Interviewer: The target is a YlmC/YmxH family sporulation protein from Lachnospiraceae.

Target sequence: MWMMNMRLNDFQGKEVINACDGKKLGYIVDFVFDEKCGQIEAIIIPKTSKFCNFFCDGSEYIIPYKCICKIGPDVILVEMHEKK

Starting minibinder: PPLPPLPLTEDDRVAYLGEMAPGVSEAELRRILARIRRALRRLRRRKRRAREAGLRLSDFRRVARRLAAPYVSGPPPYESGFLGNFPYSLARN

A model of the two together, with the target as the first chain:
């Protein structure tokens, strides 16, 4: 058993930044989860501005939860090494 | 780093759904939840075959709204608490 310190809505108010290159990735719009145990497996961030999402292909960052390095009051830091 | 909250137990989910669907027996609530679970398993298998990242919270909300809607009275509370936070409910109060 563990104590709850943060709601999922609290995650959505924080800007996600890639610590590897300092790039601002944006804000979380969805989560990937395992429906059996309820574990969050990834966060989902759109790659485009809200306006471009209407005209874009819907590309997204899907960042595994294990890549989250730090959750601050205004910022979530991730380590993401996707360079292909 | 802290893990997300543990999921609600089946009993917690039954109690929560029962608050939104008064007059529905516990046995029927469990059947509704079982249907939701089966639908999510089928969707997960389809996503795996399509090489997608897996189930999303939005997928869960969509399936749960469709299957529970006939039993829930009033406006859809799914986005405000129960089904929107179903696997990771922080509102146990």
């Amino acid at each position: 058993m563990w104590m709850m310190n943060m709601r999922l809505n609290d995650f959505q108010g924080k800007e996600v930044i890639n610590a590897c290159d300092g790039k601002k990735l944006g804000y979380i719009v969805d989560f990937v989860f395992d429906e059996k145990c309820g574990q969050i497996e990834a966060i989902i961030i759109p790659k485009t501005s809200k306006f471009c999402n209407f005209f874009c292909d819907g590309s997204e960052y899907i960042i595994p939860y294990k890549c989250i390095c730090k959750i601050g009051p205004d910022v979530i830091l991730v380590e993401m090494h996707e360079k292909k | 780093p802290p893990l997300p909250p543990l999921p609600l137990t089946e009993d917690d989910r039954v109690a929560y759904l029962g608050e939104m669907a008064p007059g529905v027996s516990e046995a029927e609530l469990r059947r509704i939840l079982a249907r939701i679970r089966r639908a999510l398993r089928r969707l997960r298998r389809r996503k795996r075959r399509a090489r997608e990242a897996g189930l999303r919270l939005s997928d869960f909300r969509r399936v749960a709204r469709r299957l529970a809607a006939p039993y829930v009275s009033g406006p859809p509370p799914y986005e405000s608490g129960f089904l929107g936070n179903f696997p990771y409910s922080l509102a146990r109060n």

Designer: All structures and outcomes here are computed predictions, judged at the binding interface, rather than measurements.

Interviewer: What's the binding verdict on R41V?

Designer: Indifferent: no real change is predicted. In the binder's second helix, arginine and valine alike only graze target Glu35. The pose shifts and binder Asn85 gains a hydrogen bond to target Arg7, but the starting design remains the reference, our best so far.

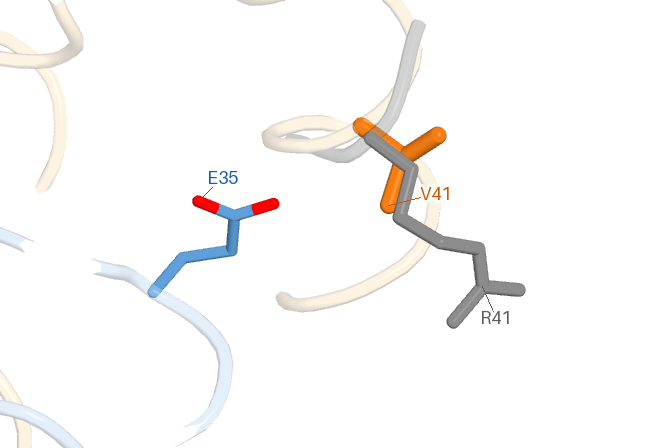
R41V near target Glu35, with the old side chain gray, the new one orange and the target blue. Dashes in these pictures mark polar contacts in a single prediction; the discussion ignores those that don't recur across predictions.

Interviewer: Is the P4E mutant a stronger binder?

Designer: No, it is predicted to bind about as well. The loop proline has no stable contact, and glutamate, in a shifted pose, merely brushes target Tyr65.

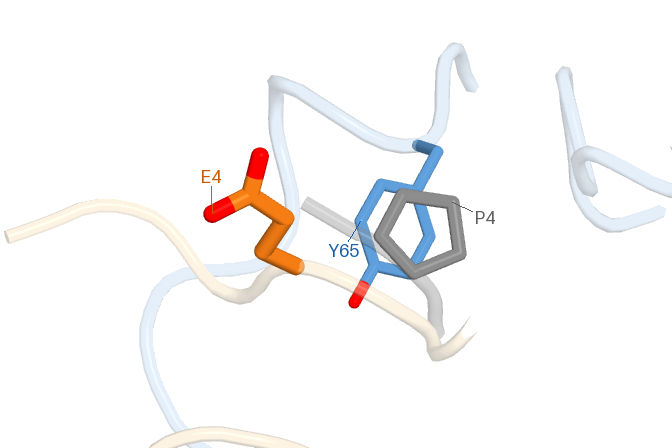
P4E near target Tyr65, with the old binder laid onto the new pose.

Interviewer: Can L57I be regarded as beneficial?

Designer: Yes, it is predicted to help, and becomes the reference. In the third helix, leucine packs against target Phe31. Isoleucine keeps that contact and the backbone hydrogen bonds to target Asp30 and Phe31, while also reaching Leu8, Phe33 and Ile40. Its different branching may fit this hydrophobic patch better, though the pose also shifts, bringing binder Pro2 and Pro5 into contact.

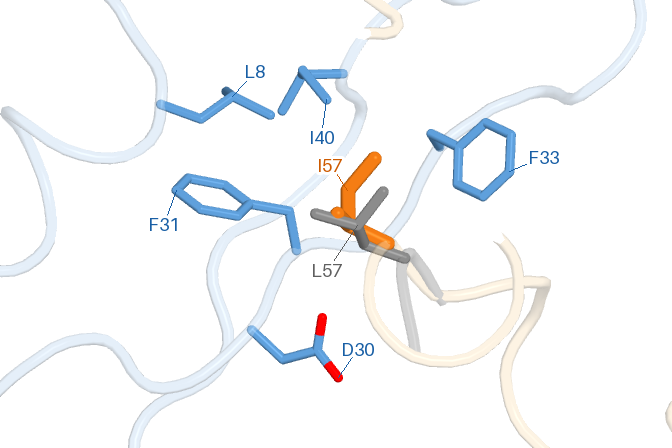
L57I with target Leu8, Asp30, Phe31, Phe33 and Ile40.

Interviewer: Does L55V make a better or a worse binder?

Designer: A worse one, as modelled, so the reference stands. Both loop residues bond to target Phe33 through the backbone and rest against Phe33 and Glu35. These contacts don't explain the loss, though the pose moves and the binder's N-terminal contacts rearrange.

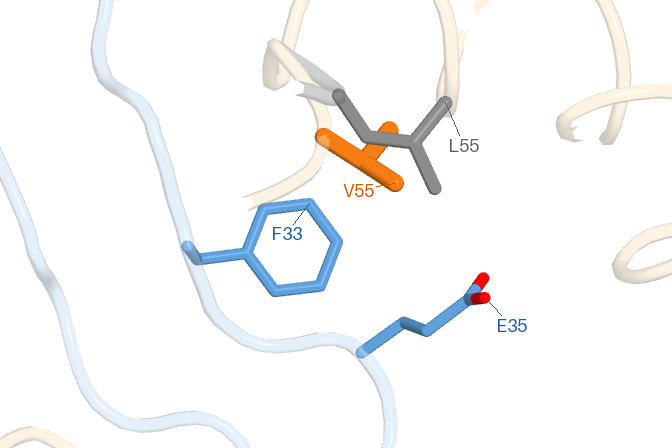
L55V with target Phe33 and Glu35.

Interviewer: Should I expect L6V with Y16F to leave binding intact, or change it?

Designer: Expect it to stay intact. Neither loop position 6 nor first-helix position 16 holds the target steadily, before or after. Binder Tyr88 gains contacts with target Gly38 and Ile40, without net benefit.

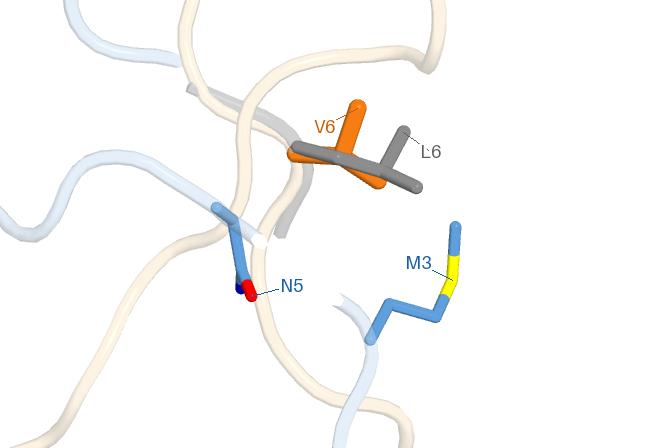
L6V with target Met3 and Asn5.

Interviewer: Is L6E an upgrade or a downgrade?

Designer: Neither; a predicted sideways move. Like leucine, glutamate finds no lasting partner in this pose, which may be why its charge is tolerated.

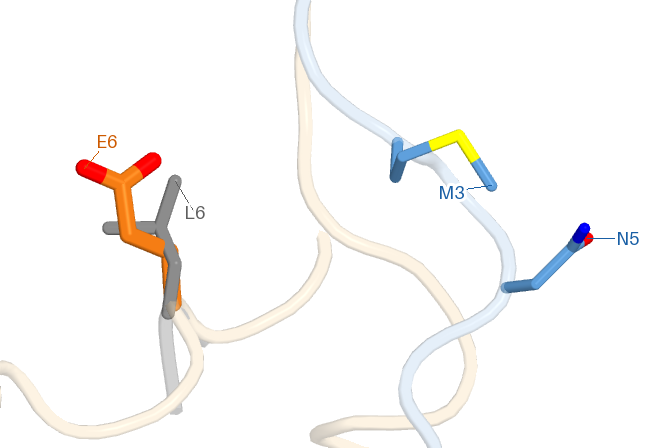
L6E with target Met3 and Asn5.

Interviewer: What's the verdict on P7A?

Designer: Favorable: stronger predicted binding, and a new reference. The loop proline rests on target Gly38, whereas alanine only skims Cys37 through Ile40. Meanwhile binder Leu3 settles against target Tyr65, Ile68 and Ile71 as binder Pro2 and Pro5 lose contacts. Removing the rigid ring plausibly lets the loop seat better.

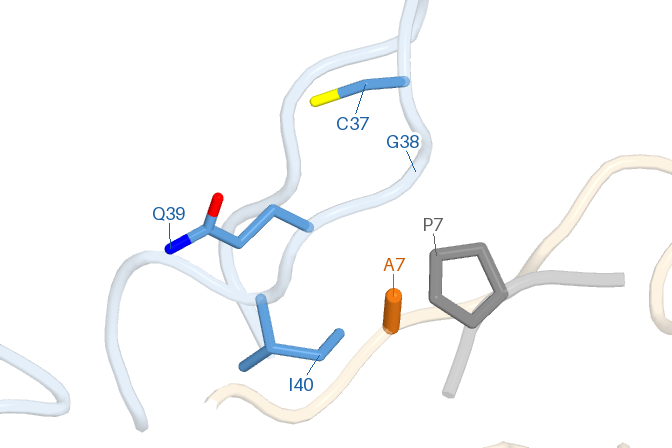
P7A with target Cys37, Gly38, Gln39 and Ile40.

Interviewer: Is the Y88F mutant a stronger binder?

Designer: No, its computed binding is similar. The loop tyrosine has a backbone hydrogen bond to target Met6 and packs against Met6, Arg7, Leu8 and Phe11. Phenylalanine retains only the Arg7 contact, so the contacts don't explain the tie.

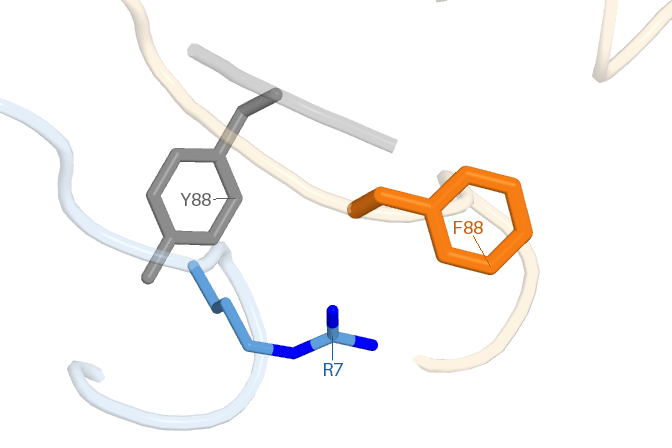
Y88F near target Arg7, with the old binder laid onto the new pose.

Interviewer: Can L55G with N85D be considered beneficial?

Designer: No, this pair of loop substitutions is predicted to be detrimental. Glycine hydrogen-bonds through its backbone to target Phe33 and Glu35 but loses leucine's packing on both. Aspartate preserves asparagine's contacts with target Arg7. Lost packing is a plausible cause, but neither substitution is tested alone.

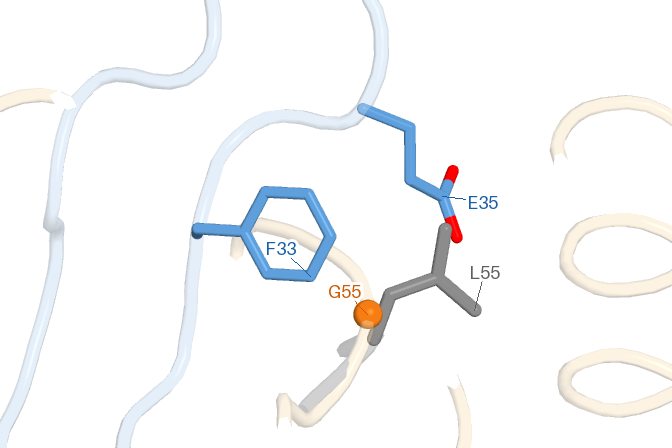
L55G with target Phe33 and Glu35.

Interviewer: Does R44N make the binder better or worse?

Designer: Neither; it stays comparable in the prediction. The second-helix arginine forms a salt bridge with target Asp34, while asparagine has no steady partner. A new bridge from binder Arg41 to target Glu35 may compensate.

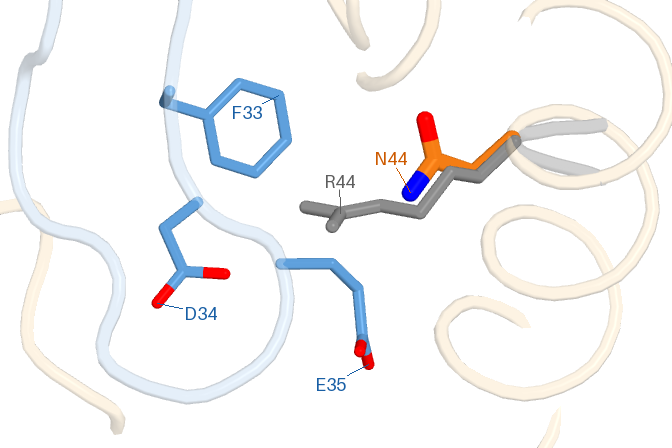
R44N with target Phe33, Asp34 and Glu35.

Interviewer: Should A7Q leave binding intact, or change it?

Designer: Leave it intact, by prediction. Where alanine makes glancing contact, glutamine hydrogen-bonds to the backbone of target Cys37 and lies against Gly38 and Gln39. The cost of ordering a flexible side chain may offset that, and alanine stays.

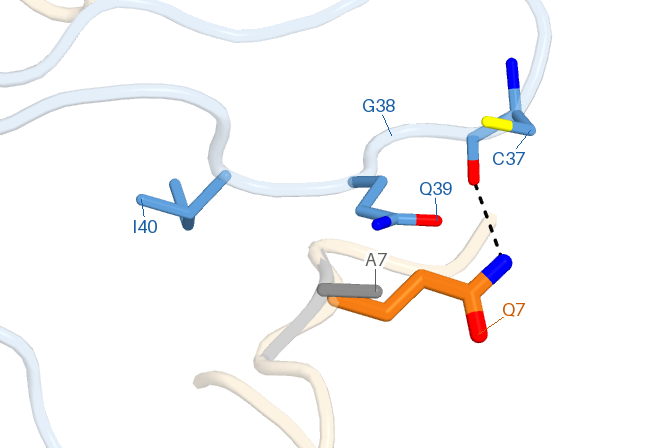
A7Q with target Cys37, Gly38, Gln39 and Ile40.

Interviewer: Is L8Y with S58N an upgrade or a downgrade?

Designer: A sideways move, as computed. In the loop, tyrosine trades target Ile40 for Phe33. In the third helix, asparagine keeps serine's hydrogen bonds to target Asp30 and adds packing. The pose shifts, gaining N-terminal contacts but breaking binder Glu19's salt bridge with target Arg7.

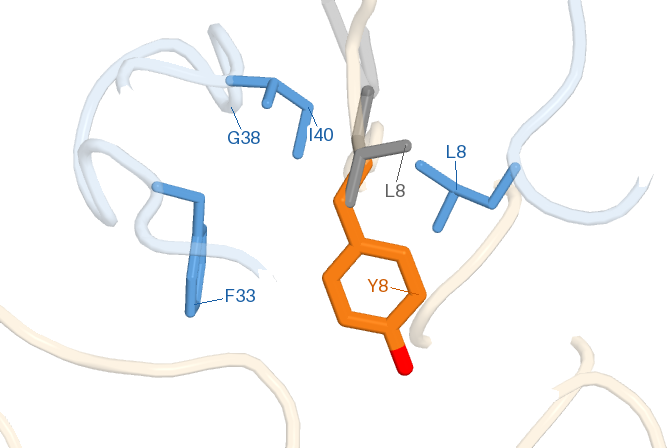
L8Y with target Leu8, Phe33, Gly38 and Ile40.

Interviewer: What's the verdict on R37S?

Designer: Indifferent, with no real change predicted. This second-helix arginine hardly reaches target Glu35 and Lys36, so little seems lost when serine makes no steady contact.

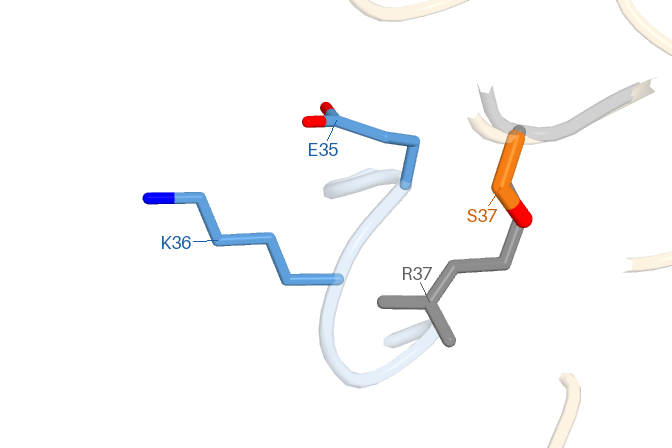
R37S with target Glu35 and Lys36.

Interviewer: Is the mutant combining L55V and F86M a stronger binder?

Designer: Yes, it is predicted to be stronger, and both loop substitutions enter the reference. Valine holds target Phe33 but loses packing on Glu35. Methionine keeps phenylalanine's backbone bond and packing with target Leu8, while binder Phe82 gains contacts with target Leu8 and Asn9. Since L55V alone fares worse, F86M may be responsible, but that comparison lacks P7A, so the credit stays with the pair.

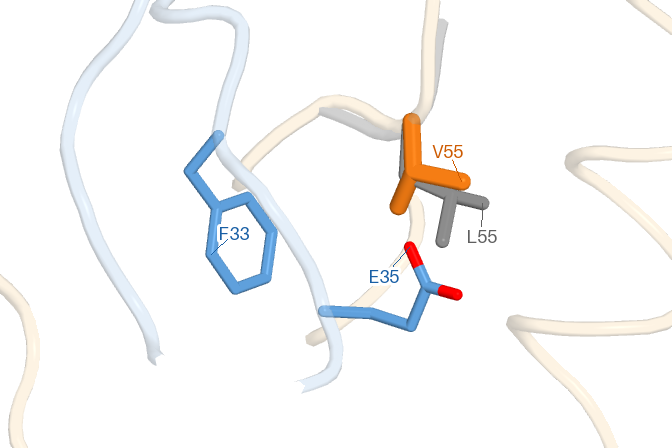
L55V with target Phe33 and Glu35.

Interviewer: Can L6I with R13M be regarded as beneficial?

Designer: No, it is inconsequential as modelled. Binder Leu6 now packs against target Phe11, Ile40 and Tyr65, with a backbone bond to Ile40, and isoleucine does likewise. In the first helix, methionine gives up arginine's hydrogen bond to the backbone of target Glu35.

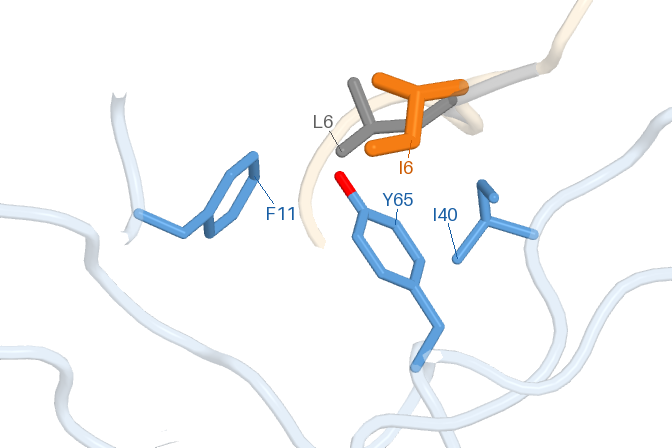
L6I with target Phe11, Ile40 and Tyr65.

Interviewer: Does F60R make a better or a worse binder?

Designer: A far worse one, by prediction. The third-helix phenylalanine lies against target Phe33, and a charge probably suits that nonpolar surface poorly. The mutant cannot be placed reliably on the target, so arginine's contacts are unknown.

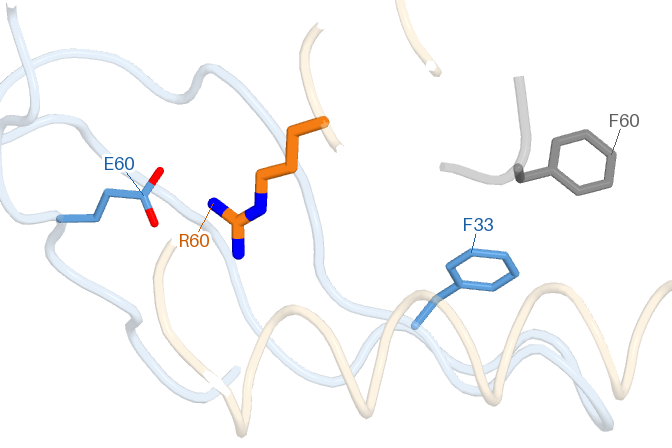
F60R laid onto the earlier design's pose, with target Phe33 and Glu60.

Interviewer: Should I expect L6T with V55A to leave binding intact, or change it?

Designer: Expect a change for the worse. Threonine gains a hydrogen bond to target Tyr65 but loses leucine's contact with Phe11. Alanine still holds target Phe33 and also meets Glu35. Both loop substitutions remove hydrophobic bulk, and either could account for the decline.

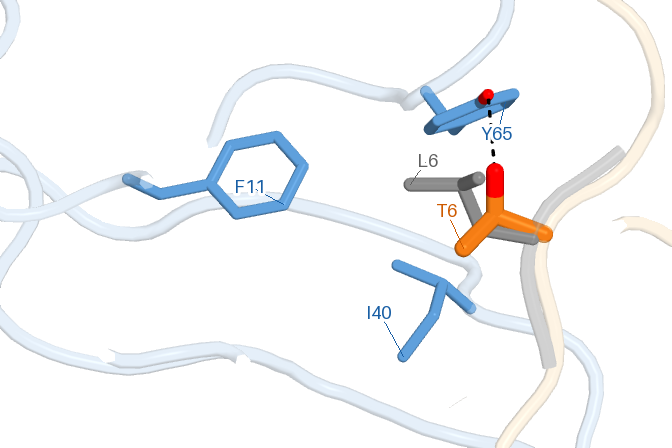
L6T with target Phe11, Ile40 and Tyr65.

Interviewer: Is G54V with P87D an upgrade or a downgrade?

Designer: A predicted downgrade. Valine packs against target Val32, which glycine only brushes. Aspartate loses proline's packing on target Arg7, and binder Glu19's salt bridge to that arginine disappears. Glycine and proline both shape loops like these, so either replacement might be at fault.

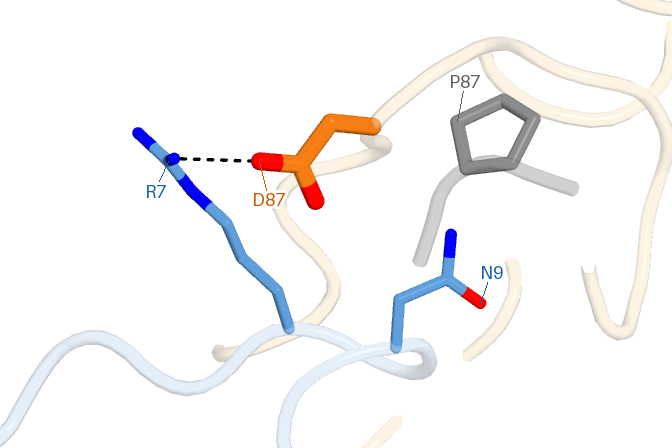
P87D near target Arg7 and Asn9, with the old binder laid onto the new pose.

Interviewer: What's the verdict on P5I?

Designer: Indifferent: predicted binding is about the same. The loop proline grazes target Gln39 and Tyr65. Isoleucine packs against Gln39, but that polar partner probably offers little hydrophobic reward.

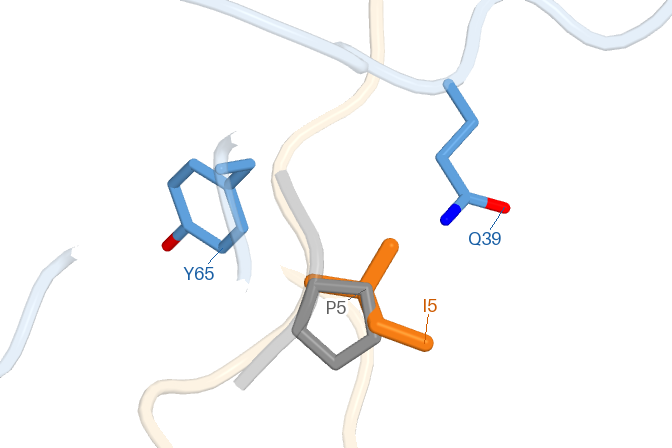
P5I with target Gln39 and Tyr65.

Interviewer: Which design comes out best overall?

Designer: The one carrying P7A, L55V, L57I and F86M. It is predicted to bind far better than the start, with a confidently modelled interface.

Its sequence: PPLPPLALTEDDRVAYLGEMAPGVSEAELRRILARIRRALRRLRRRKRRAREAGVRISDFRRVARRLAAPYVSGPPPYESGFLGNMPYSLARN

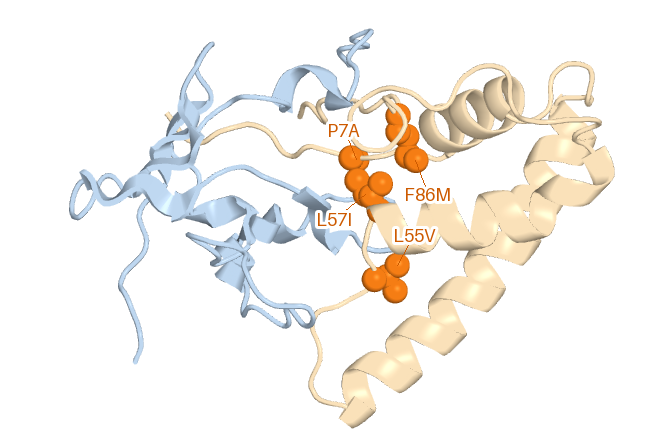
The final complex, with the target pale blue, the binder pale orange and side chains differing from the start as orange spheres.

Interviewer: What does this target want from a binder?

Designer: The predictions favor hydrophobic side chains around target Leu8, Phe31 and Phe33, especially binder Ile57 and Phe60, with backbone hydrogen bonds from binder positions 55 and 57. They favor valine at 55 when it accompanies Met86 in a binder with Ala7.

Two binder loops extend the modelled interface. At the N-terminal end, alanine or glutamine at 7 fares better than proline, while nonpolar Leu3 and Leu6 cover the surface around target Tyr65. At the other end, binder Phe82 through Tyr88 lie along target Met6 to Gln12.

The predictions argue most strongly against arginine at binder position 60. From paired substitutions, they more tentatively discourage shrinking positions 6 and 55, or replacing Gly54 and Pro87. Individual arginines in the second helix appear replaceable, and an added hydrogen bond need not help. What they favor most is well-fitted nonpolar packing and loops able to settle against the target.